The target is Cas5b, a type I-B CRISPR-associated protein from Sulfurihydrogenibium sp. The site lies across several strands and their neighboring loops, and the binder, a 76-residue minibinder, meets it with two helices.

Target sequence: MRVLRLQLYQEFACYRKPLTFNFWETYPLPPLSTVKGLFHSVLRAKEYIPAKYSIQGSFESLFLDMQTMNKFTRKGASADGIYIEEYGKDFTKSIAYVANLYAVNLTIYIASDMRYLEKFRENLLIYEYLSLGRKEDLVRVDSVDFVELAERNLFEDEYLLKNGIYFSKEKARELKVSGINYRMRFYYEIEDGIRYFDRKDVVYVSSGVLKQGSILYDKEGDKVVDLIGD

Starting binder: HKSLNELKKEAFEKLLEMANEVENRPPNSEEIKKKFEELFHAFAKAVESDGGEDDEKLFEEFEKAAEELEEALEKN

Folding the sequences together gives this model.
């Protein structure tokens, strides 16, 4: 099975996952929708292109970026009473924490029609100011290669995970690995002015030895691959 | 014997796991909100550590806060 393999580097990254408690957490890897967005953006696609993605990587360290947030509220009490902050001010300051990953290395596999993969590679090599996550989280493209994937039987040929990786829920069950379960938005359609989302169930696994089941394998890169998408 | 970066990454993964569990619930009780804020505060102290004498204590405090939140989640 012939696919495209991206090796990307980001000095800083935040793959935003907003939370209600003044904490902007990050996904540990770009979520599926972010990588799909990159694929379509580089292709300048006007319509949905079916593709499957495998996302894995590592980071050297993390840090918290503390920000003072200005919140502007109407003077006097609001009828809905949503804010925990003090009423009657023109604006309210609060502290928010944003998680940042430092020195991120990503390996991303893309399976799609070969014509799209060839065009993507051509466009990516000349793409200016590529980012992933926030607009300021610039990407250095370290390599873009076509590679061959083949099935690897893990029962007598175990594999030590070298990176954190997203597995589909089904593959994680087959491999008997566990981690953080996410239900990620993947695709949306607009029908009668309303957005409808398709979601994928994935498991983030950070470490471990794979000792059973079978999985796609990039022998040249010595990496397991689980293609998730359409 | 784990490095400081390894401890920070483990704490980060635990925080992500707990945040995901809190997010996947119906509107959370005030107890759950308070326990998560305490967990996050302990996380911030541990991550801001630069290898001082109190590193082990900071990560122990984080682990304790995680256990307390887990207990609160199980009660609700």
């Amino acid at each position: 099975m012939r696919v495209l393999r991206l090796q990307l580097y980001q000095e800083f990254a935040c793959y935003r996952k907003p939370l209600t408690f003044n904490f902007w957490e990050t996904y540990p890897l770009p979520p599926l929708s972010t990588v799909k967005g990159l694929f379509h953006s580089v292709l300048r696609a006007k319509e949905y292109i079916p593709a499957k993605y495998s996302i894995q990587g590592s980071f050297e360290s993390l840090f918290l970026d503390m920000q003072t947030m200005n919140k502007f509220t109407r003077k006097g009490a609001s009828a809905d009473g949503i804010y925990i902050e003090e009423y009657g001010k023109d604006f309210t300051k609060s502290i928010a924490y944003v998680a940042n990953l430092y020195a991120v290395n990503l390996t991303i596999y893309i399976a799609s029609d070969m014509r799209y993969l060839e065009k993507f590679r051509e466009n990516l090599l000349i793409y200016e100011y590529l980012s992933l996550g926030r607009k300021e989280d610039l990407v250095r493209v370290d390599s873009v290669d076509f590679v061959e994937l083949a099935e690897r039987n893990l029962f007598e040929d175990e594999y030590l995970l070298k990176n954190g990786i997203y597995f589909s829920k089904e593959k994680a069950r087959e491999l008997k690995v566990s981690g953080i379960n996410y239900r990620m938005r993947f695709y949306y359609e607009i029908e009668d002015g309303i957005r409808y989302f398709d979601r994928k169930d994935v498991v983030y696994v950070s470490s471990g030895v794979l000792k059973q089941g079978s999985i796609l394998y990039d022998k040249e890169g010595d990496k397991v691959v689980d293609l998730i998408g359409d | 014997h784990k490095s400081l970066n390894e401890l920070k990454k483990e704490a980060f993964e635990k925080l992500l796991e707990m945040a995901n569990e809190v997010e996947n619930r119906p509107p959370n009780s005030e107890e759950i909100k308070k326990k998560f804020e305490e967990l996050f505060h302990a996380f911030a102290k541990a991550v801001e550590s630069d290898g001082g004498e109190d590193d082990e204590k900071l990560f122990e405090e984080f682990e304790k806060a995680a256990e307390e939140l887990e207990e609160a989640l199980e009660k609700n």

At the outset, the binder's helix 1 lays F12 against target T26, F59, L62 and L101, and L16 against target E25, P28 and I180. Helix 2 adds F40, F43 and V47. All structures and changes in binding here are computed, and none has been checked by measurement. Each step mutates the reference, meaning the best design so far, and is compared with it.

## Step 1: L15Y

Problem: Should I expect L15Y to boost binding?

Solution: Yes, a boost is predicted. On helix 1, tyrosine rests against target F23 as leucine does, while binder F12 gains target P28 and binder V47 gains target F63. A ring may suit the aromatic neighbor and settle the pose slightly differently. This variant becomes the reference.

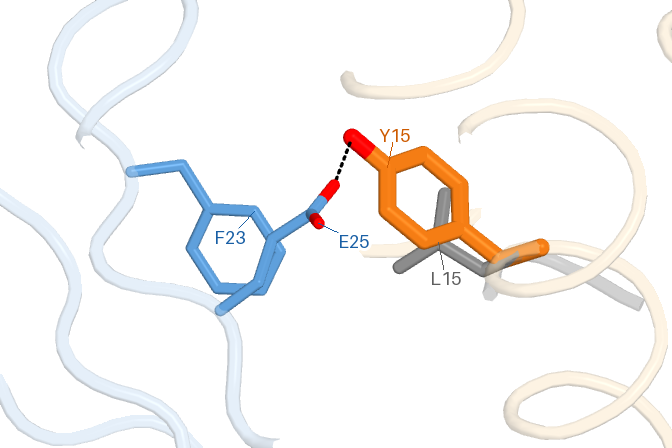
L15Y beside target F23 and E25, with the old side chain gray, the new one orange and target residues blue. Here and below, any dashes link polar atoms that lie close in one sampled model; the text follows the consensus of the predictions, so the two can differ.

## Step 2: K8Q

Problem: Does K8Q compromise recognition of the target?

Solution: No, predicted recognition is about the same. Lysine and glutamine both only graze target L62, so the charge at this edge of helix 1 probably matters little. Binder N5 gains a hydrogen bond to the backbone of target E60, without evident benefit. The reference stays.

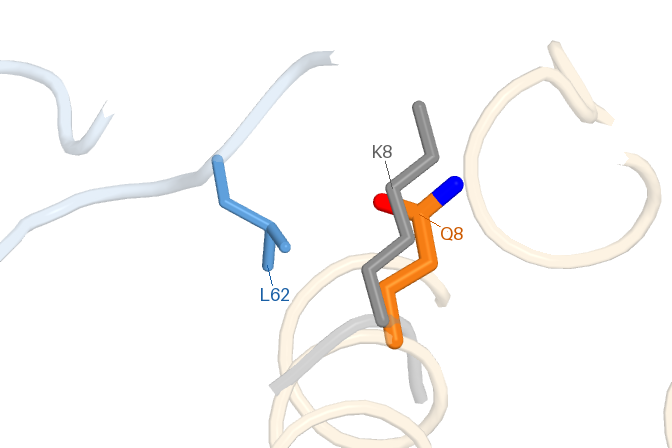
K8Q near target L62.

## Step 3: L16M

Problem: Does binding survive L16M intact?

Solution: No, it is predicted to weaken. Methionine touches target P28 and I180 just as leucine does, so the contacts do not explain the loss. Its longer, more flexible chain may fit less snugly. Leucine stays.

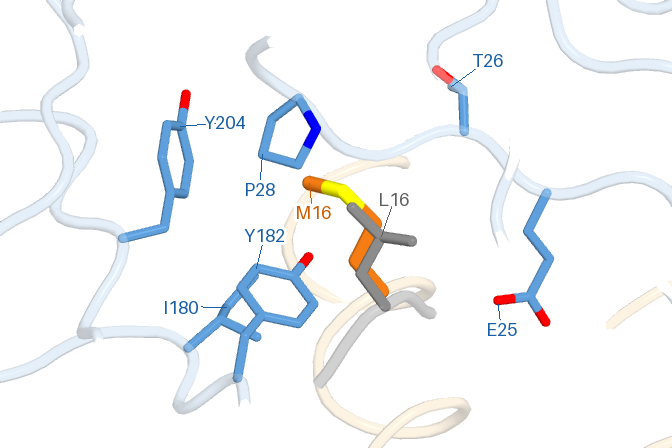
L16M among target E25, P28, I180 and Y182.

## Step 4: F12L/E13N

Problem: Claim: F12L/E13N is a better binder than the reference. Agree or disagree?

Solution: Disagree; it is modelled to bind worse. Binder N13 keeps the hydrogen bond to target S206, but L12 holds only target F59 and L62, giving up T26, P28 and L101. Losing the ring's reach across this largely hydrophobic patch is the likelier cause, though neither mutation is tested alone. Both are dropped.

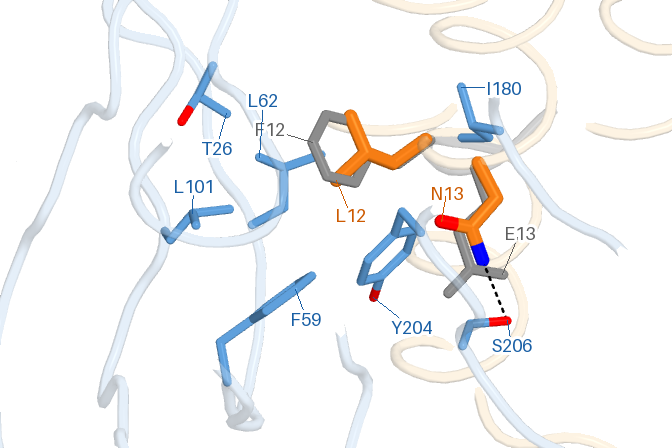
F12L/E13N with target T26, F59, L62, L101 and S206.

## Step 5: L16T/F40Y

Problem: Should I expect L16T/F40Y to boost binding?

Solution: No, expect a steep decline. The shorter threonine keeps target I180 but trades P28 for Y182. On helix 2, Y40 keeps target F23 and loses Y97. Binder F12 also leaves target L101, and new contacts from binder E13 and N20 apparently do not compensate. The blame cannot be divided, and the reference stays.

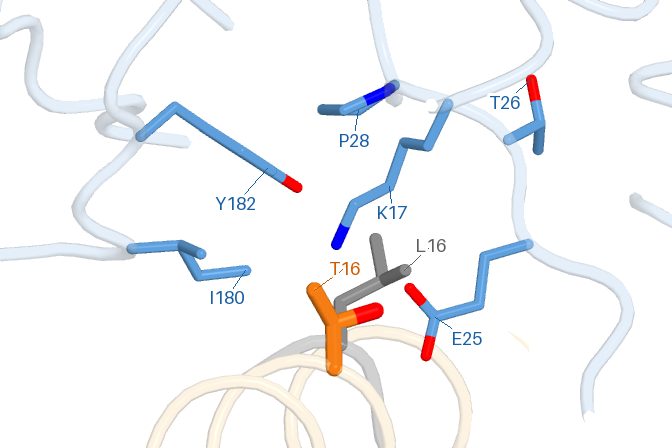
L16T among target E25, P28, I180 and Y182.

## Step 6: E13D/V47A

Problem: Does E13D/V47A compromise recognition of the target?

Solution: Yes, severely, according to the prediction, which finds no reliable bound arrangement. In the reference, E13 hydrogen-bonds to target S206 and V47 sits against target L62 and F63. Shortening both may loosen both helices at once. Neither mutation is kept.

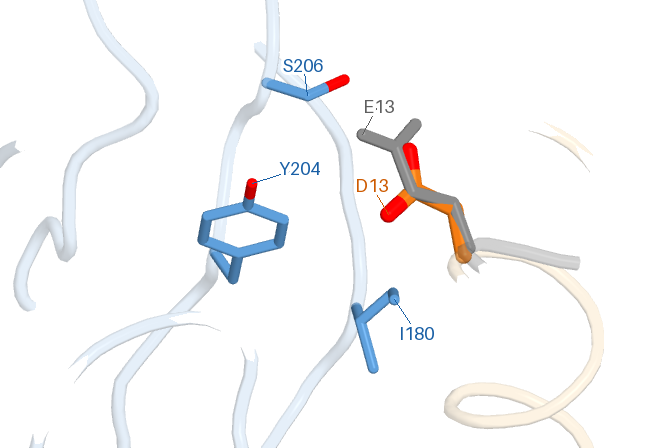
E13D near target I180, Y204 and S206.

## Step 7: K9L/V47Y

Problem: Does binding survive K9L/V47Y intact?

Solution: No, predicted binding weakens sharply. Leucine still touches target F59 but cannot make lysine's hydrogen bond to its backbone. Y47 adds a bond to the backbone of target L62 and reaches L64, while binder F12 loses target P28. The missing lysine bond or the bulky tyrosine could be responsible. The pair is discarded.

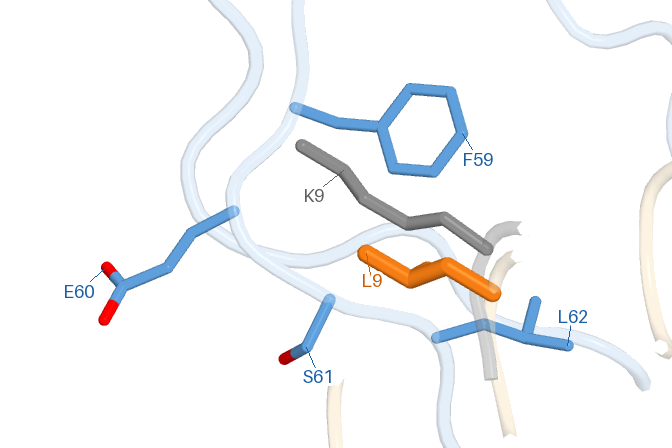
K9L beside target F59, E60, S61 and L62.

## Step 8: K9E/F12I/F40H/A44D

Problem: Claim: K9E/F12I/F40H/A44D is a better binder than the reference. Agree or disagree?

Solution: Disagree; it is predicted to bind far worse, and its placement is uncertain. The mutations put an acid near target E60, remove the F12 ring, make position 40 more polar beside target F23 and Y97, and bring a charge near target L64. Any of these could hurt, and none is kept.

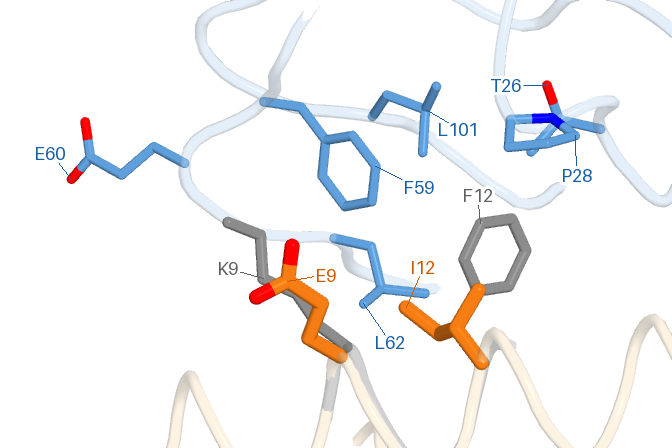
F12I and K9E, overlaid on the reference pose, with target T26, F59, E60, L62 and L101.

## Step 9: L16P

Problem: Should I expect L16P to boost binding?

Solution: No, expect a large drop, with no trustworthy pose. Proline lacks leucine's reach toward target P28 and I180. It also has no backbone NH, so it probably distorts helix 1 within the interface. The reference stays.

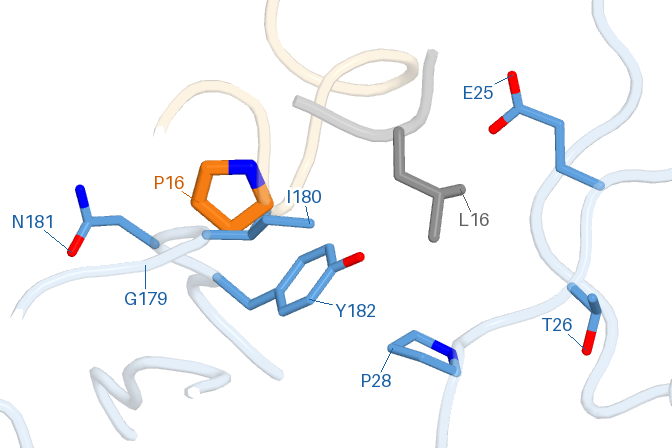
L16P, overlaid on the reference pose, near target E25, P28 and I180.

## Step 10: L16D/E17D/F40Y/F43K

Problem: Does L16D/E17D/F40Y/F43K compromise recognition of the target?

Solution: Yes, predicted recognition is badly compromised. Binder D16 forms a salt bridge with target K17 but leaves P28, and binder K43 swaps packing on target F23 for a salt bridge with E25. Binder D17 stays peripheral, and Y40 trades target Y97 for E25. Binder F12 loses target F59 and L101, and Y15 loses F23. The new charge pairs seem unable to repay the lost hydrophobic packing. All are dropped.

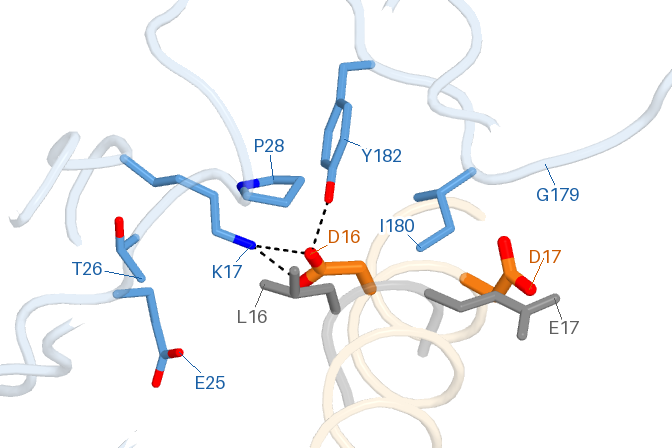
L16D/E17D near target K17, P28, I180 and Y182.

## Step 11: E13A/F36N/V47A/E48S

Problem: Does binding survive E13A/F36N/V47A/E48S intact?

Solution: No, it is predicted to weaken greatly, and no dependable complex emerges. Alanine cannot make E13's bond to target S206. The smaller residues at 36 and 47 presumably give up packing on target T20 and F21 and on L62 and F63, respectively. Binder E48 is marginal to begin with. No single cause is isolated, and the reference stays.

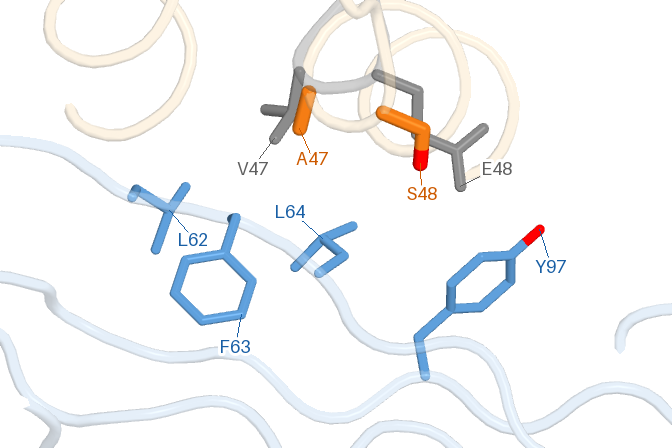
V47A/E48S near target L62, F63, L64 and Y97.

## Step 12: E13Y/A44I

Problem: Claim: E13Y/A44I is a better binder than the reference. Agree or disagree?

Solution: Agree, it is predicted to bind better. In place of glutamate's bond to target S206, Y13 lies against F59, Y204 and S206 and hydrogen-bonds to Y204. Binder I44 reaches target Y97, where alanine only brushes L64. Both plausibly cover aromatic surface that was underused, although the extra contacts of F12 and V47 from step 1 disappear. The pair enters the reference.

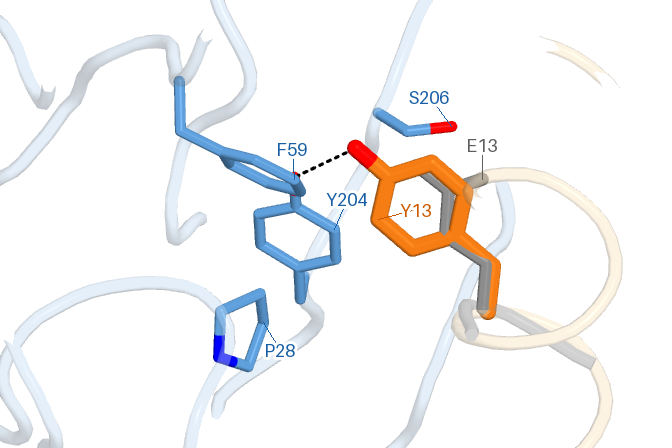
E13Y with target P28, F59, Y204 and S206.

## Step 13: Y13F/F43V

Problem: Should I expect Y13F/F43V to boost binding?

Solution: No, a steep decline is predicted. Without the hydroxyl, F13 still touches target F59 and Y204 but loses the hydrogen bond and the S206 contact. Binder V43 falls away from target F23. Binder F12 also loses target F59 and L101, and L16 loses P28, suggesting a wider shift that either mutation could cause. Neither is kept.

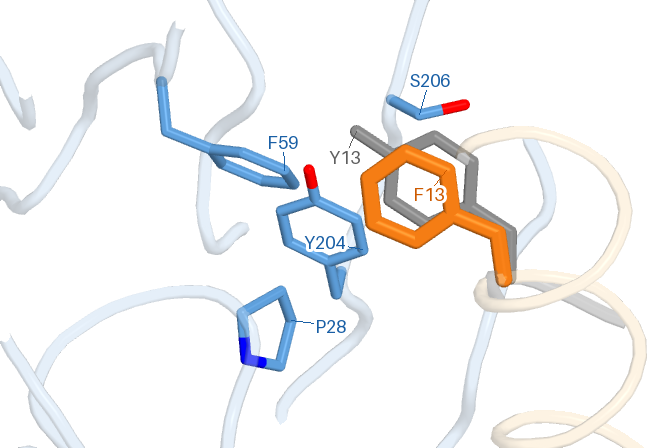
Y13F with target P28, F59, Y204 and S206.

## Step 14: Y15K/E23D/K33M/F40Y

Problem: Does Y15K/E23D/K33M/F40Y compromise recognition of the target?

Solution: No, predicted recognition improves. Binder K15 exchanges packing on target F23 for a salt bridge with E25. Binder D23 keeps the bridge to target K17, and now touches L19 and F21 and hydrogen-bonds to the side chain and backbone of T20. Binder M33 meets target F21, where lysine has no lasting contact. Y40 leaves F21 but keeps F23 and bonds to the backbone of target Y97.

These mutations seem to add polar contacts while F12 and L16 stay seated, though none earns the credit alone. F40Y also appears in steps 5 and 10, so those losses may owe more to its companions. All four enter the reference.

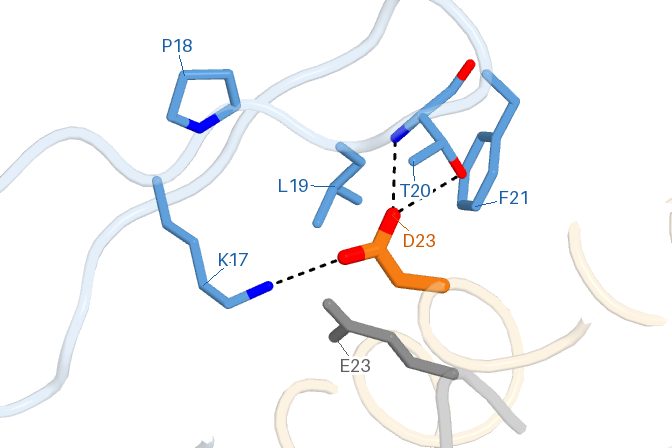
E23D beside target K17, L19, T20 and F21.

## Step 15: L16H

Problem: Does binding survive L16H intact?

Solution: No, modelled binding weakens. Histidine hydrogen-bonds to target E25, Y182 and the backbone of T26, but leaves P28, and binder F12 loses target A99 and L101. Together with the methionine result, this suggests that leucine's shape matters more here than added hydrogen bonds. Leucine stays.

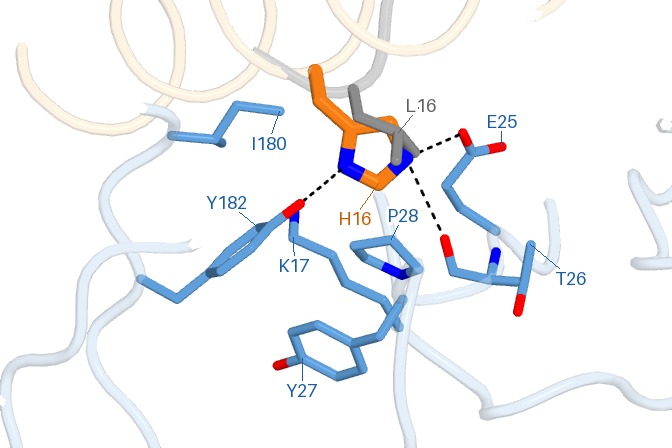
L16H among target E25, T26, P28, I180 and Y182.

## Step 16: K9I/E17M/M33E/E37Q

Problem: Claim: K9I/E17M/M33E/E37Q is a better binder than the reference. Agree or disagree?

Solution: Disagree; it is predicted to bind far worse, with no convincing pose. Isoleucine cannot make K9's bond to the backbone of target F59, and E33 puts a charge where methionine meets target F21. These are likelier culprits than the changes at binder 17 and 37, which have little or no target contact. The reference stays.

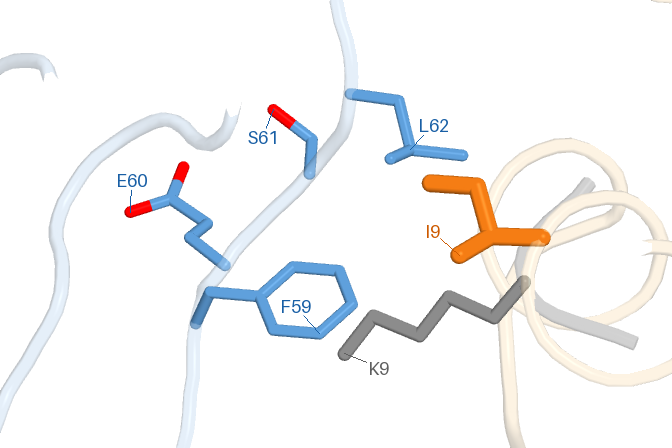
K9I, overlaid on the reference pose, beside target F59, E60, S61 and L62.

## What the target wants

The best design comes from step 14 and carries E13Y/L15K/E23D/K33M/F40Y/A44I. It is predicted to bind far better than the start, with a confidently modelled interface.

Final binder: HKSLNELKKEAFYKKLEMANEVDNRPPNSEEIMKKFEELYHAFIKAVESDGGEDDEKLFEEFEKAAEELEEALEKN

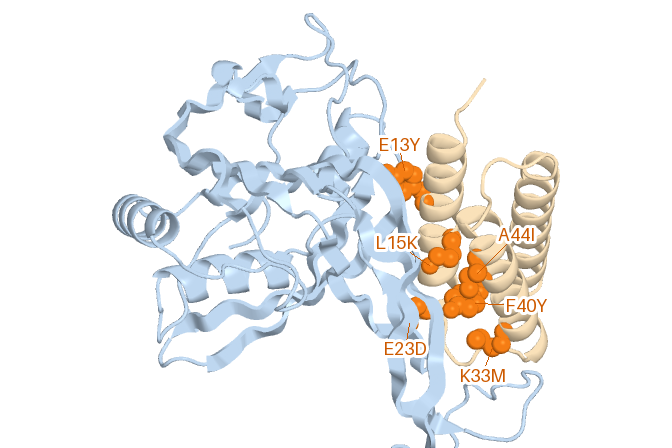
The whole final complex, with the target pale blue, the binder pale orange and side chains that differ from the start as orange spheres.

On helix 1, the predictions favor leucine at 16 against target P28 and I180. This is the best-supported preference, since methionine, histidine and proline each fare worse on their own. Grouped mutations also point to phenylalanine at 12 for the patch around target L62 and L101, tyrosine at 13 for target Y204, and lysine at 9 for the backbone of target F59. Binder K15 and D23 complement the charges of target E25 and K17, while position 8 tolerates glutamine.

On helix 2, the favored side chains are hydrophobic or aromatic: M33 and F36 for target F21, Y40 for F23 and the Y97 backbone, F43 for A99, and I44 and V47 around L64. None of these is tested alone.

The predictions argue against proline within helix 1, against shrinking the side chains that pack on the target, and against trading that packing at 16 or 43 for polar contacts. New hydrogen bonds and salt bridges appear to help when F12 and L16 keep their hold.